# Nanobody substitutions against a DUF1508 domain-containing protein

The target is a DUF1508 domain-containing protein from Flavobacteriaceae.

Target sequence: MIFLDKNEFGYTFKIQAESHESLLESKLFSTKEEANQLIEGLKNTSVTHFTFERKTNNNGEFLFNMKDATGNLIGTSQSYNSEAGMQNGIKNLKTILVTLKA

Starting nanobody, numbered sequentially along the chain: QVQLQESGGGLVQAGDSLRLSCAASGRFFGIAPMGWFRQAPGKEREFVAASYYNTLYADSVKGRFTISRNNAKNTVYLQMNSLKPEDTAVYYCVAEVWGRSSYDSGPTPTTYWGQGTQVTVSS

Folding the sequences together gives this model.
Amino acid sequence: MIFLDKNEFGYTFKIQAESHESLLESKLFSTKEEANQLIEGLKNTSVTHFTFERKTNNNGEFLFNMKDATGNLIGTSQSYNSEAGMQNGIKNLKTILVTLKA
Amino acid sequence: QVQLQESGGGLVQAGDSLRLSCAASGRFFGIAPMGWFRQAPGKEREFVAASYYNTLYADSVKGRFTISRNNAKNTVYLQMNSLKPEDTAVYYCVAEVWGRSSYDSGPTPTTYWGQGTQVTVSS
Repeated sequence: MIFLDKNEFGYTFKIQAESHESLLESKLFSTKEEANQLIEGLKNTSVTHFTFERKTNNNGEFLFNMKDATGNLIGTSQSYNSEAGMQNGIKNLKTILVTLKA
Repeated sequence: QVQLQESGGGLVQAGDSLRLSCAASGRFFGIAPMGWFRQAPGKEREFVAASYYNTLYADSVKGRFTISRNNAKNTVYLQMNSLKPEDTAVYYCVAEVWGRSSYDSGPTPTTYWGQGTQVTVSS
């Protein structure tokens, strides 16, 4: 489930699980067309071409950045209280991405 | 719930530099998009720059202005170089803050505006 949002600066999209858990929040896009092009690219690109860079924030919480094959940021996950939670978030996101192609 | 405090405005000469700061206080859940708009007398408010996980710039300021942030202090900065008289405006800090939500559409983010700081560039 991908949701496109407009704000004062432009557009973002979110990817949520069926449980409504937020899996990914995109970077800012200046236009709706740029956001839609990246969303379409998610449908047409093998999940193996994305990188999921694991990180911690200043509060010791776990999160990941999703990047394309050239290293450009696509979006960032919510914060998780554990590494296992973050790993499950990556797994759930990959499952959603595979489903988008069907 | 969120308050934005701008600082760093003033009167400068063309070609000078200024650095604006915007400190956010109140409750944040994660990193919020923050940025700057400006409004010159008699003109519509226009976008200047935004910082989230990436940065965006209006074409009129690219190469001259740089936005940066310190997430530990919930503060965003606008470095304004090579200032021109056309940059004269009230500069407003803006933040788009979302509450915690597990709902699929989530609540609409709340937009917070600062009070503005005057930048005047004399020729």

All structures and outcomes here come from computational prediction of the binding interface, not from measurement.

## 1. A32K and S102G

In simulations of the complex, the A32K/S102G variant is predicted to bind more favorably than the starting nanobody. Position 32 in CDR1 makes no stable contact as either alanine or lysine. In CDR3, S102 grazes target S19 and H20, while G102 grazes H20, E21 and S22. These marginal contacts do not explain the gain. The design becomes the current lead.

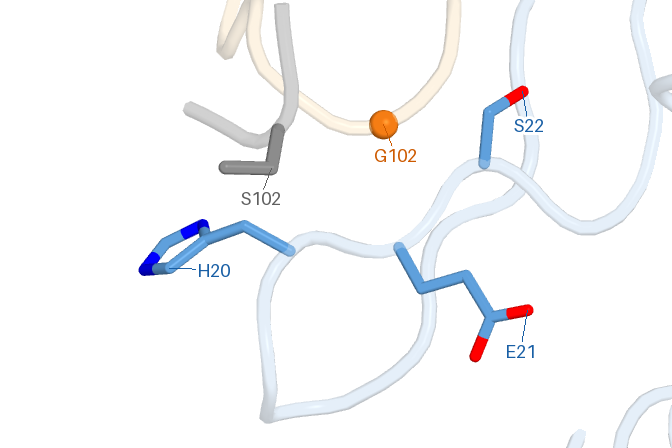
S102G near target H20, E21 and S22, with the old side chain in gray, the new one in orange and target residues in blue. Each close-up shows one of several predicted models, with close polar atoms joined by dashes; the description keeps to bonds found in a majority of the models.

## 2. Y52W and N54V

The Y52W/N54V mutant looks like a large step backward, with no reliable predicted pose. In the current lead, CDR2 residue Y52 packs against target T12 and L28 and hydrogen-bonds to E25. Binder N54 rests on target K27 and L28 and hydrogen-bonds to the L28 backbone. Tryptophan lacks the hydroxyl and adds bulk, and a valine side chain cannot hydrogen-bond, so either could be responsible. Both are dropped.

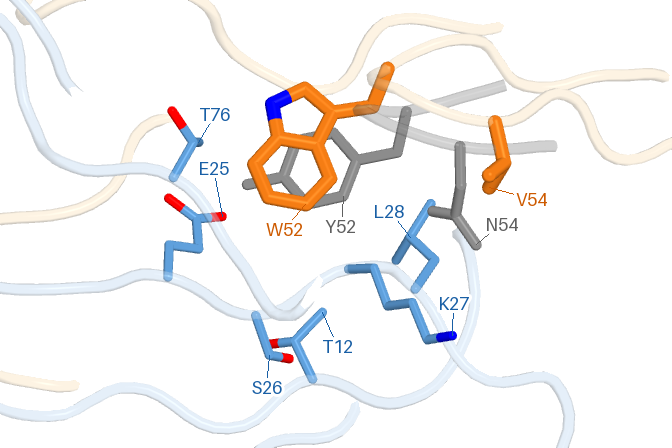
Y52W and N54V with target T12, E25, K27 and L28.

## 3. Y53I and L56I

With Y53I and L56I, both in CDR2, the binder is predicted to grip the target better. Y53 packs only on target T76, whereas I53 reaches K27, L73, G75 and T76. I56 keeps leucine's contact with target L28 but loses F29 and S30. Binder Y52 also trades packing on target T12 for E25 and K27.

A compact, branched side chain plausibly suits the nonpolar surface formed by target L73 and the carbon chain of K27, although the two substitutions are not separated here. Both enter the current lead.

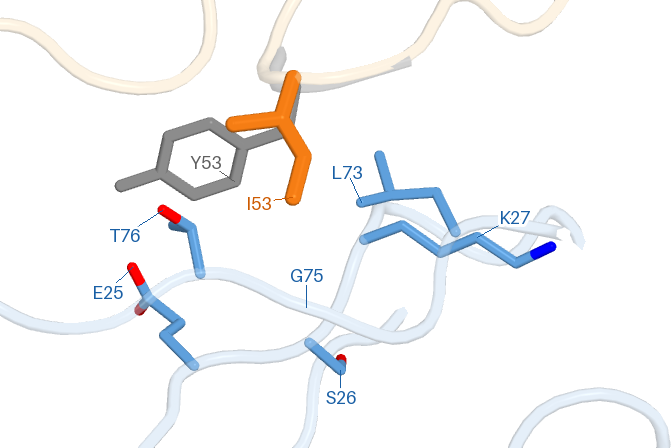
Y53I with target K27, L73, G75 and T76.

## 4. N54Q and E96Y

In the modelled complex, the N54Q/E96Y variant binds about as favorably as the current lead. Q54 preserves the packing on target K27 and L28 and the hydrogen bond to the L28 backbone. In CDR3, Y96 retains glutamate's contacts with target N7 and F9, adds T12 and hydrogen-bonds to D5.

The pose shifts. Binder R27 forms a salt bridge with target E61, and the backbone of binder G30 bonds to target S79. However, binder Y52 exchanges its hydrogen bond and packing with target E25 for a bond to that residue's backbone, and binder T111 leaves target E8. Gains and losses may cancel, and neither substitution is kept.

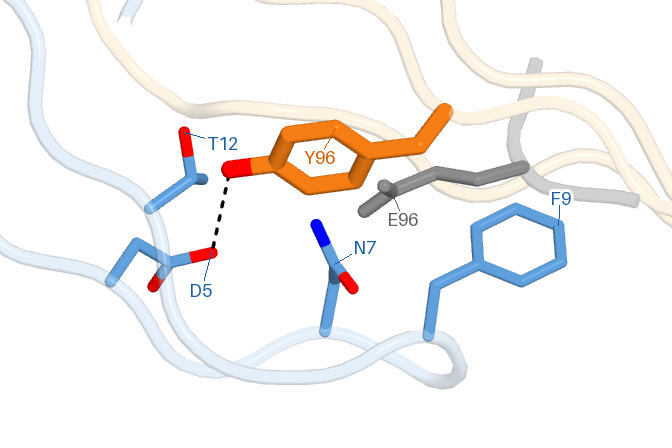
E96Y with target D5, N7, F9 and T12.

## 5. I53N

The I53N mutant looks like a step backward in the predictions. Asparagine still touches target K27 and L73 and hydrogen-bonds to T76, but no longer packs on G75 or T76. Binder Y52 loses target K27, and binder W98 loses target K14. This single substitution suggests that nonpolar packing at position 53 is worth more than a hydrogen bond, perhaps because an amide must shed water to enter the site. I53 stays.

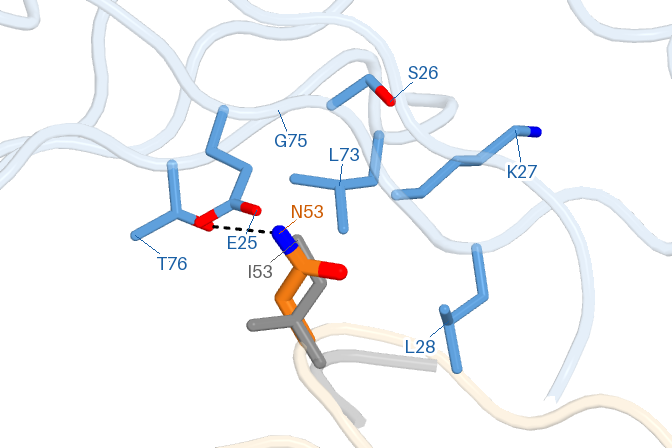
I53N with target K27, L73, G75 and T76.

## 6. K32S and N54R

With K32S and N54R, the binder's predicted grip is far worse, and no dependable pose emerges. K32 has no stable contact in the current lead at this stage, whereas N54 bonds to the backbone of target L28. A long, positive arginine beside target K27 is therefore the likelier problem, though K32S cannot be excluded. Neither is retained.

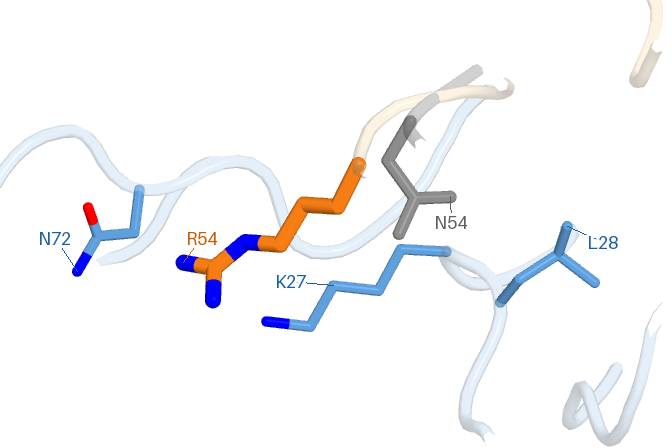
N54R with target K27, L28 and N72.

## 7. P33I

In the modelled complex, the P33I variant is predicted to bind more favorably than the current lead. Proline at this CDR1 position packs only on target F9, while isoleucine contacts both F9 and L28. The pose shifts, and binder E96 and W98 lose packing on target N7 and K14, respectively. Bridging two hydrophobic target side chains appears to outweigh those losses. P33I joins the current lead.

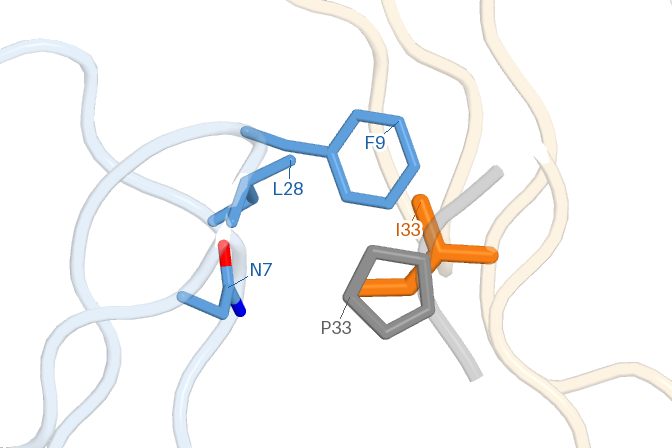
P33I with target N7, F9 and L28.

## 8. Y103D

Computationally, the Y103D mutant looks like a wash. Y103 in CDR3 only brushes target Q78 and S79, and aspartate makes no stable contact. The aromatic ring seems to contribute little, and the current lead is unchanged.

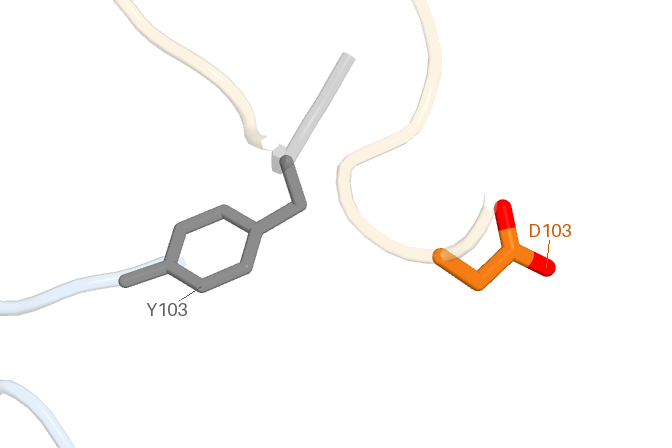
Y103D, with the old binder laid onto the new pose and no target residue close enough to draw.

## 9. Y52F and I56L

With Y52F and I56L, the binder is expected to grip the target about the same. F52 loses the hydrogen bond and packing with target E25, keeps K27 and L28, and adds T76. L56 regains target F29 and S30 alongside L28. Binder K32 now packs on target E25, and binder W98 on T76. The tyrosine hydroxyl thus appears dispensable, at least with this added packing. Neither substitution is adopted.

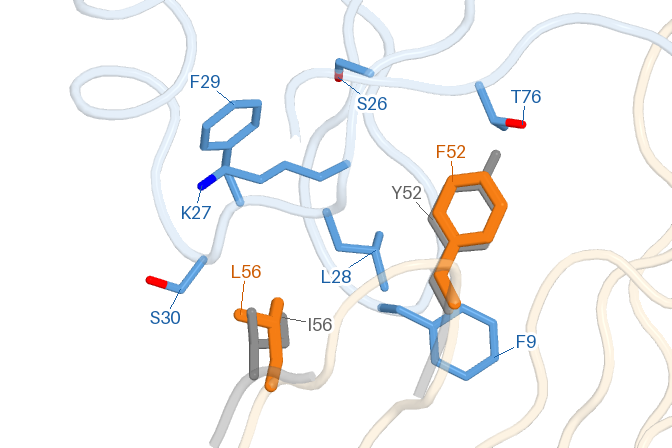
Y52F and I56L with target K27, L28, F29, S30 and T76.

## 10. Y103I

In the predicted complex, the Y103I variant binds about as favorably as the current lead. Isoleucine gives up tyrosine's faint contact with target Q78 and S79 and finds no stable partner. Like aspartate, it offers no advantage, so Y103 remains.

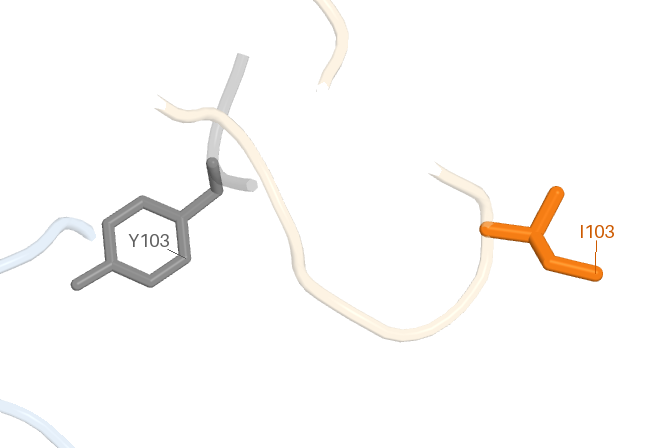
Y103I, with the old binder overlaid on the new pose and no target residue within drawing range.

## 11. G35L and Y57I

The G35L/Y57I mutant looks like a large setback in the model. G35 in CDR1 barely reaches target F9, and leucine packs directly against it. However, binder A50 loses F9 and binder I33 loses target L28, despite a new salt bridge between binder R45 and target E8. In CDR2, I57 loses tyrosine's light touch on target S30. Leucine may occupy room that F9 needs to settle against the nanobody. Both substitutions are discarded.

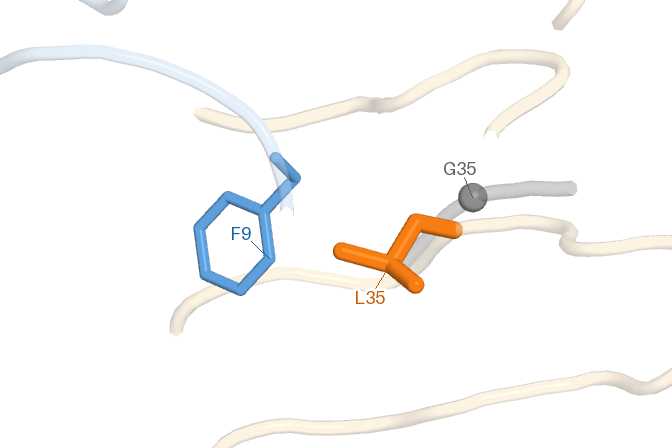
G35L with target F9.

## 12. G35R and Y57S

With G35R and Y57S, the modelled grip is again far worse. R35 packs on target F9, and S57 has no stable contact. Binder A50 and I33 again lose target F9 and L28, respectively, and binder Y52 loses target K27. The same losses with two chemically different side chains point to crowding at position 35. Both designs also remove Y57, however, so its role is unresolved. The current lead stands.

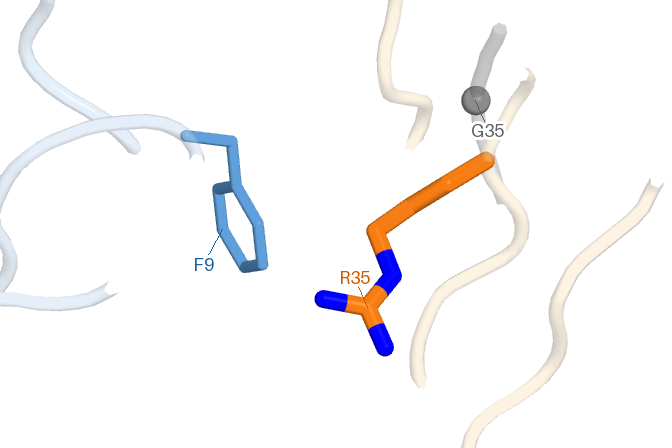
G35R with target F9.

## 13. Y52P and E96L

In simulations, the Y52P/E96L variant is predicted to bind far less favorably than the current lead. P52 keeps only target L28, losing the packing on E25 and K27 and the hydrogen bond to E25. L96 packs on target N7 and F9, which E96 now only skims. The pose shifts, and binder K32 hydrogen-bonds to target T12. Because phenylalanine is tolerated at position 52, loss of the aromatic ring or proline's backbone constraint is a plausible cause, though E96L is not tested alone. Neither is kept.

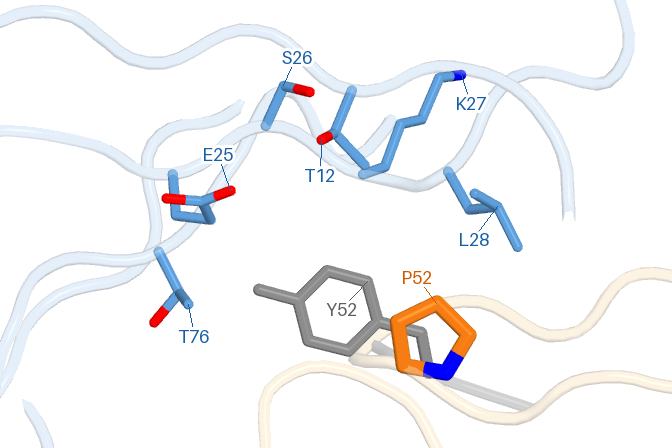
Y52P with target E25, K27 and L28.

## 14. V94L

The V94L mutant looks like a draw in the predictions. V94 in CDR3 packs on target F9, and leucine keeps that contact while also reaching E8. This side of the F9 site seems to accept a slightly larger hydrophobic residue without benefit. V94 is retained.

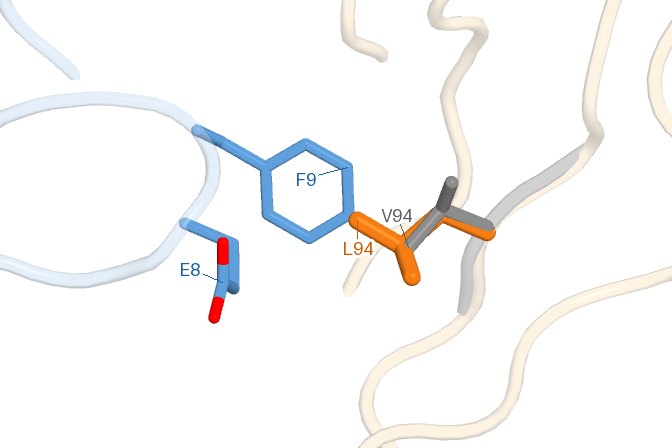
V94L with target E8 and F9.

## 15. Y103F

With Y103F, the computed grip is about the same. Phenylalanine packs on target S22, E25, S77 and Q78, where tyrosine only brushes Q78 and S79. These partners are polar, which may explain why a nonpolar ring gains nothing from them. The current lead keeps Y103.

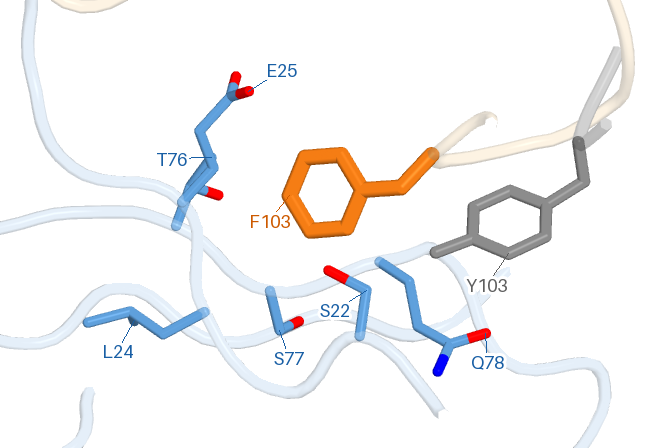
Y103F with target S22, E25, S77 and Q78, the old binder laid onto the new pose.

## 16. I33L and I53R

In the modelled complex, the I33L/I53R variant is expected to bind far less favorably than the current lead. L33 preserves the contacts with target F9 and L28, but R53 retains only T76, losing K27, L73 and G75. Arginine is the more likely cause, since it gives up nonpolar packing and may be repelled by target K27. An effect of leucine's different shape remains possible. Both isoleucines stay.

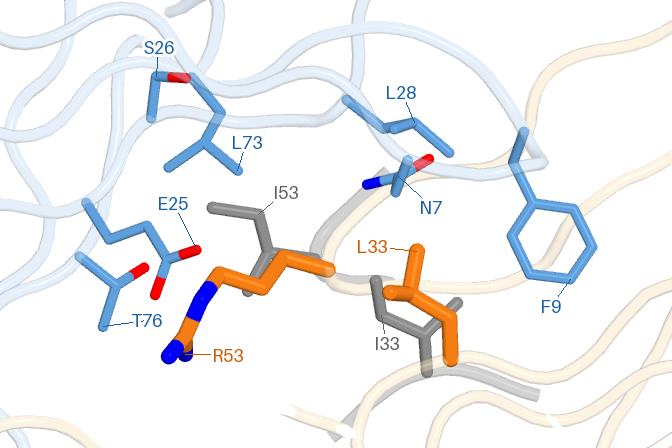
I33L and I53R with target F9, L28, L73 and T76.

## 17. I56H and Y103L

The I56H/Y103L mutant looks like a major step backward in the predictions. H56 replaces packing on target L28 with a hydrogen bond to S30, and L103 has no stable contact. The pose shifts: binder I33 also loses L28, Y52 trades packing on target E25 for T12, and E96 regains target N7. Since other changes at position 103 are neutral, reduced hydrophobic cover over target L28 probably explains the decline. Neither substitution is carried forward.

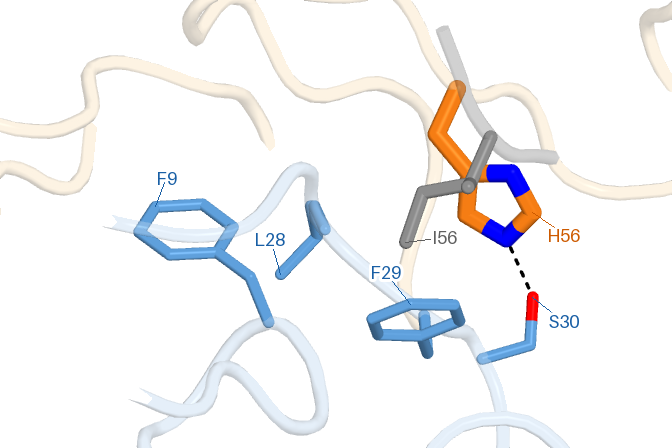
I56H with target F9, L28, F29 and S30.

## 18. Y103K

With Y103K, the predicted grip is essentially unchanged. Lysine grazes target Q78 and loses tyrosine's slight contact with S79. Positive charge appears no more useful here than negative charge, and the current lead holds.

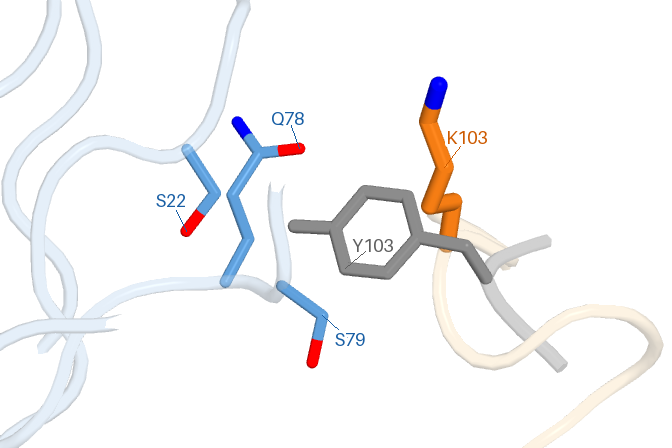
Y103K with target S22, Q78 and S79.

## 19. Y103S

In simulations, the Y103S variant is predicted to bind about as favorably as the current lead. Serine loses the marginal contacts with target Q78 and S79 at no evident cost, consistent with a peripheral position. It is not adopted.

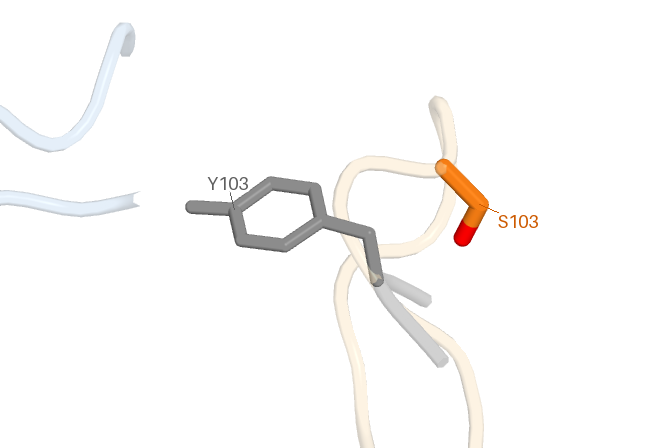
Y103S, with the old binder superimposed on the new pose and no target residue near enough to draw.

## Final design and target preferences

The best design, reached in design 7, carries A32K, P33I, Y53I, L56I and S102G. It is predicted to bind far more favorably than the starting nanobody, with a confidently modelled interface. In its final model, binder K32 forms a salt bridge with target E25, a contact absent when the lysine is introduced.

Final sequence: QVQLQESGGGLVQAGDSLRLSCAASGRFFGIKIMGWFRQAPGKEREFVAASYINTIYADSVKGRFTISRNNAKNTVYLQMNSLKPEDTAVYYCVAEVWGRSGYDSGPTPTTYWGQGTQVTVSS

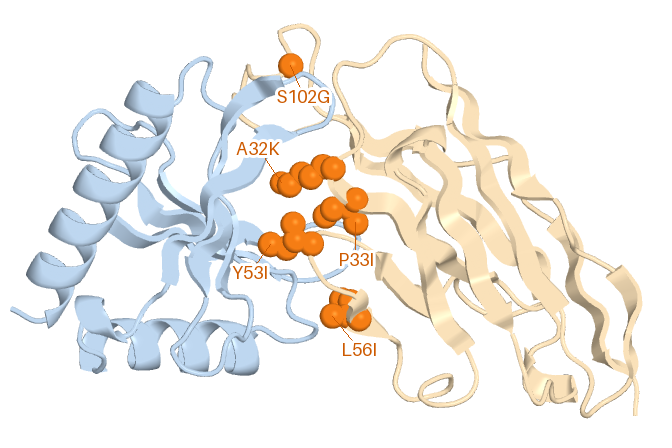
The final complex, with the target in pale blue, the binder in pale orange and side chains that differ from the start as orange spheres.

The predictions favor hydrophobic cover over two target loop residues, F9 and L28. Binder I33, framework residues F37 and F47, A50 and V94 surround F9, while I33, Y52, N54 and I56 meet L28. Isoleucine at position 33 usefully spans both, and positions 56 and 94 accept leucine.

In CDR2, the models favor tyrosine or phenylalanine at position 52, and isoleucine at 53 against target K27, L73, G75 and T76. Position 54 appears to need an amide, asparagine or glutamine, that bonds to the target L28 backbone. Position 103 tolerates varied side chains without gain.

The clearest predicted liability is trading nonpolar packing for a polar contact, shown directly at position 53 and suggested at 56. Paired substitutions also argue against arginine near target K27, valine at 54, tryptophan or proline at 52, and replacing G35 and Y57 together, most likely because target F9 needs the space that glycine leaves.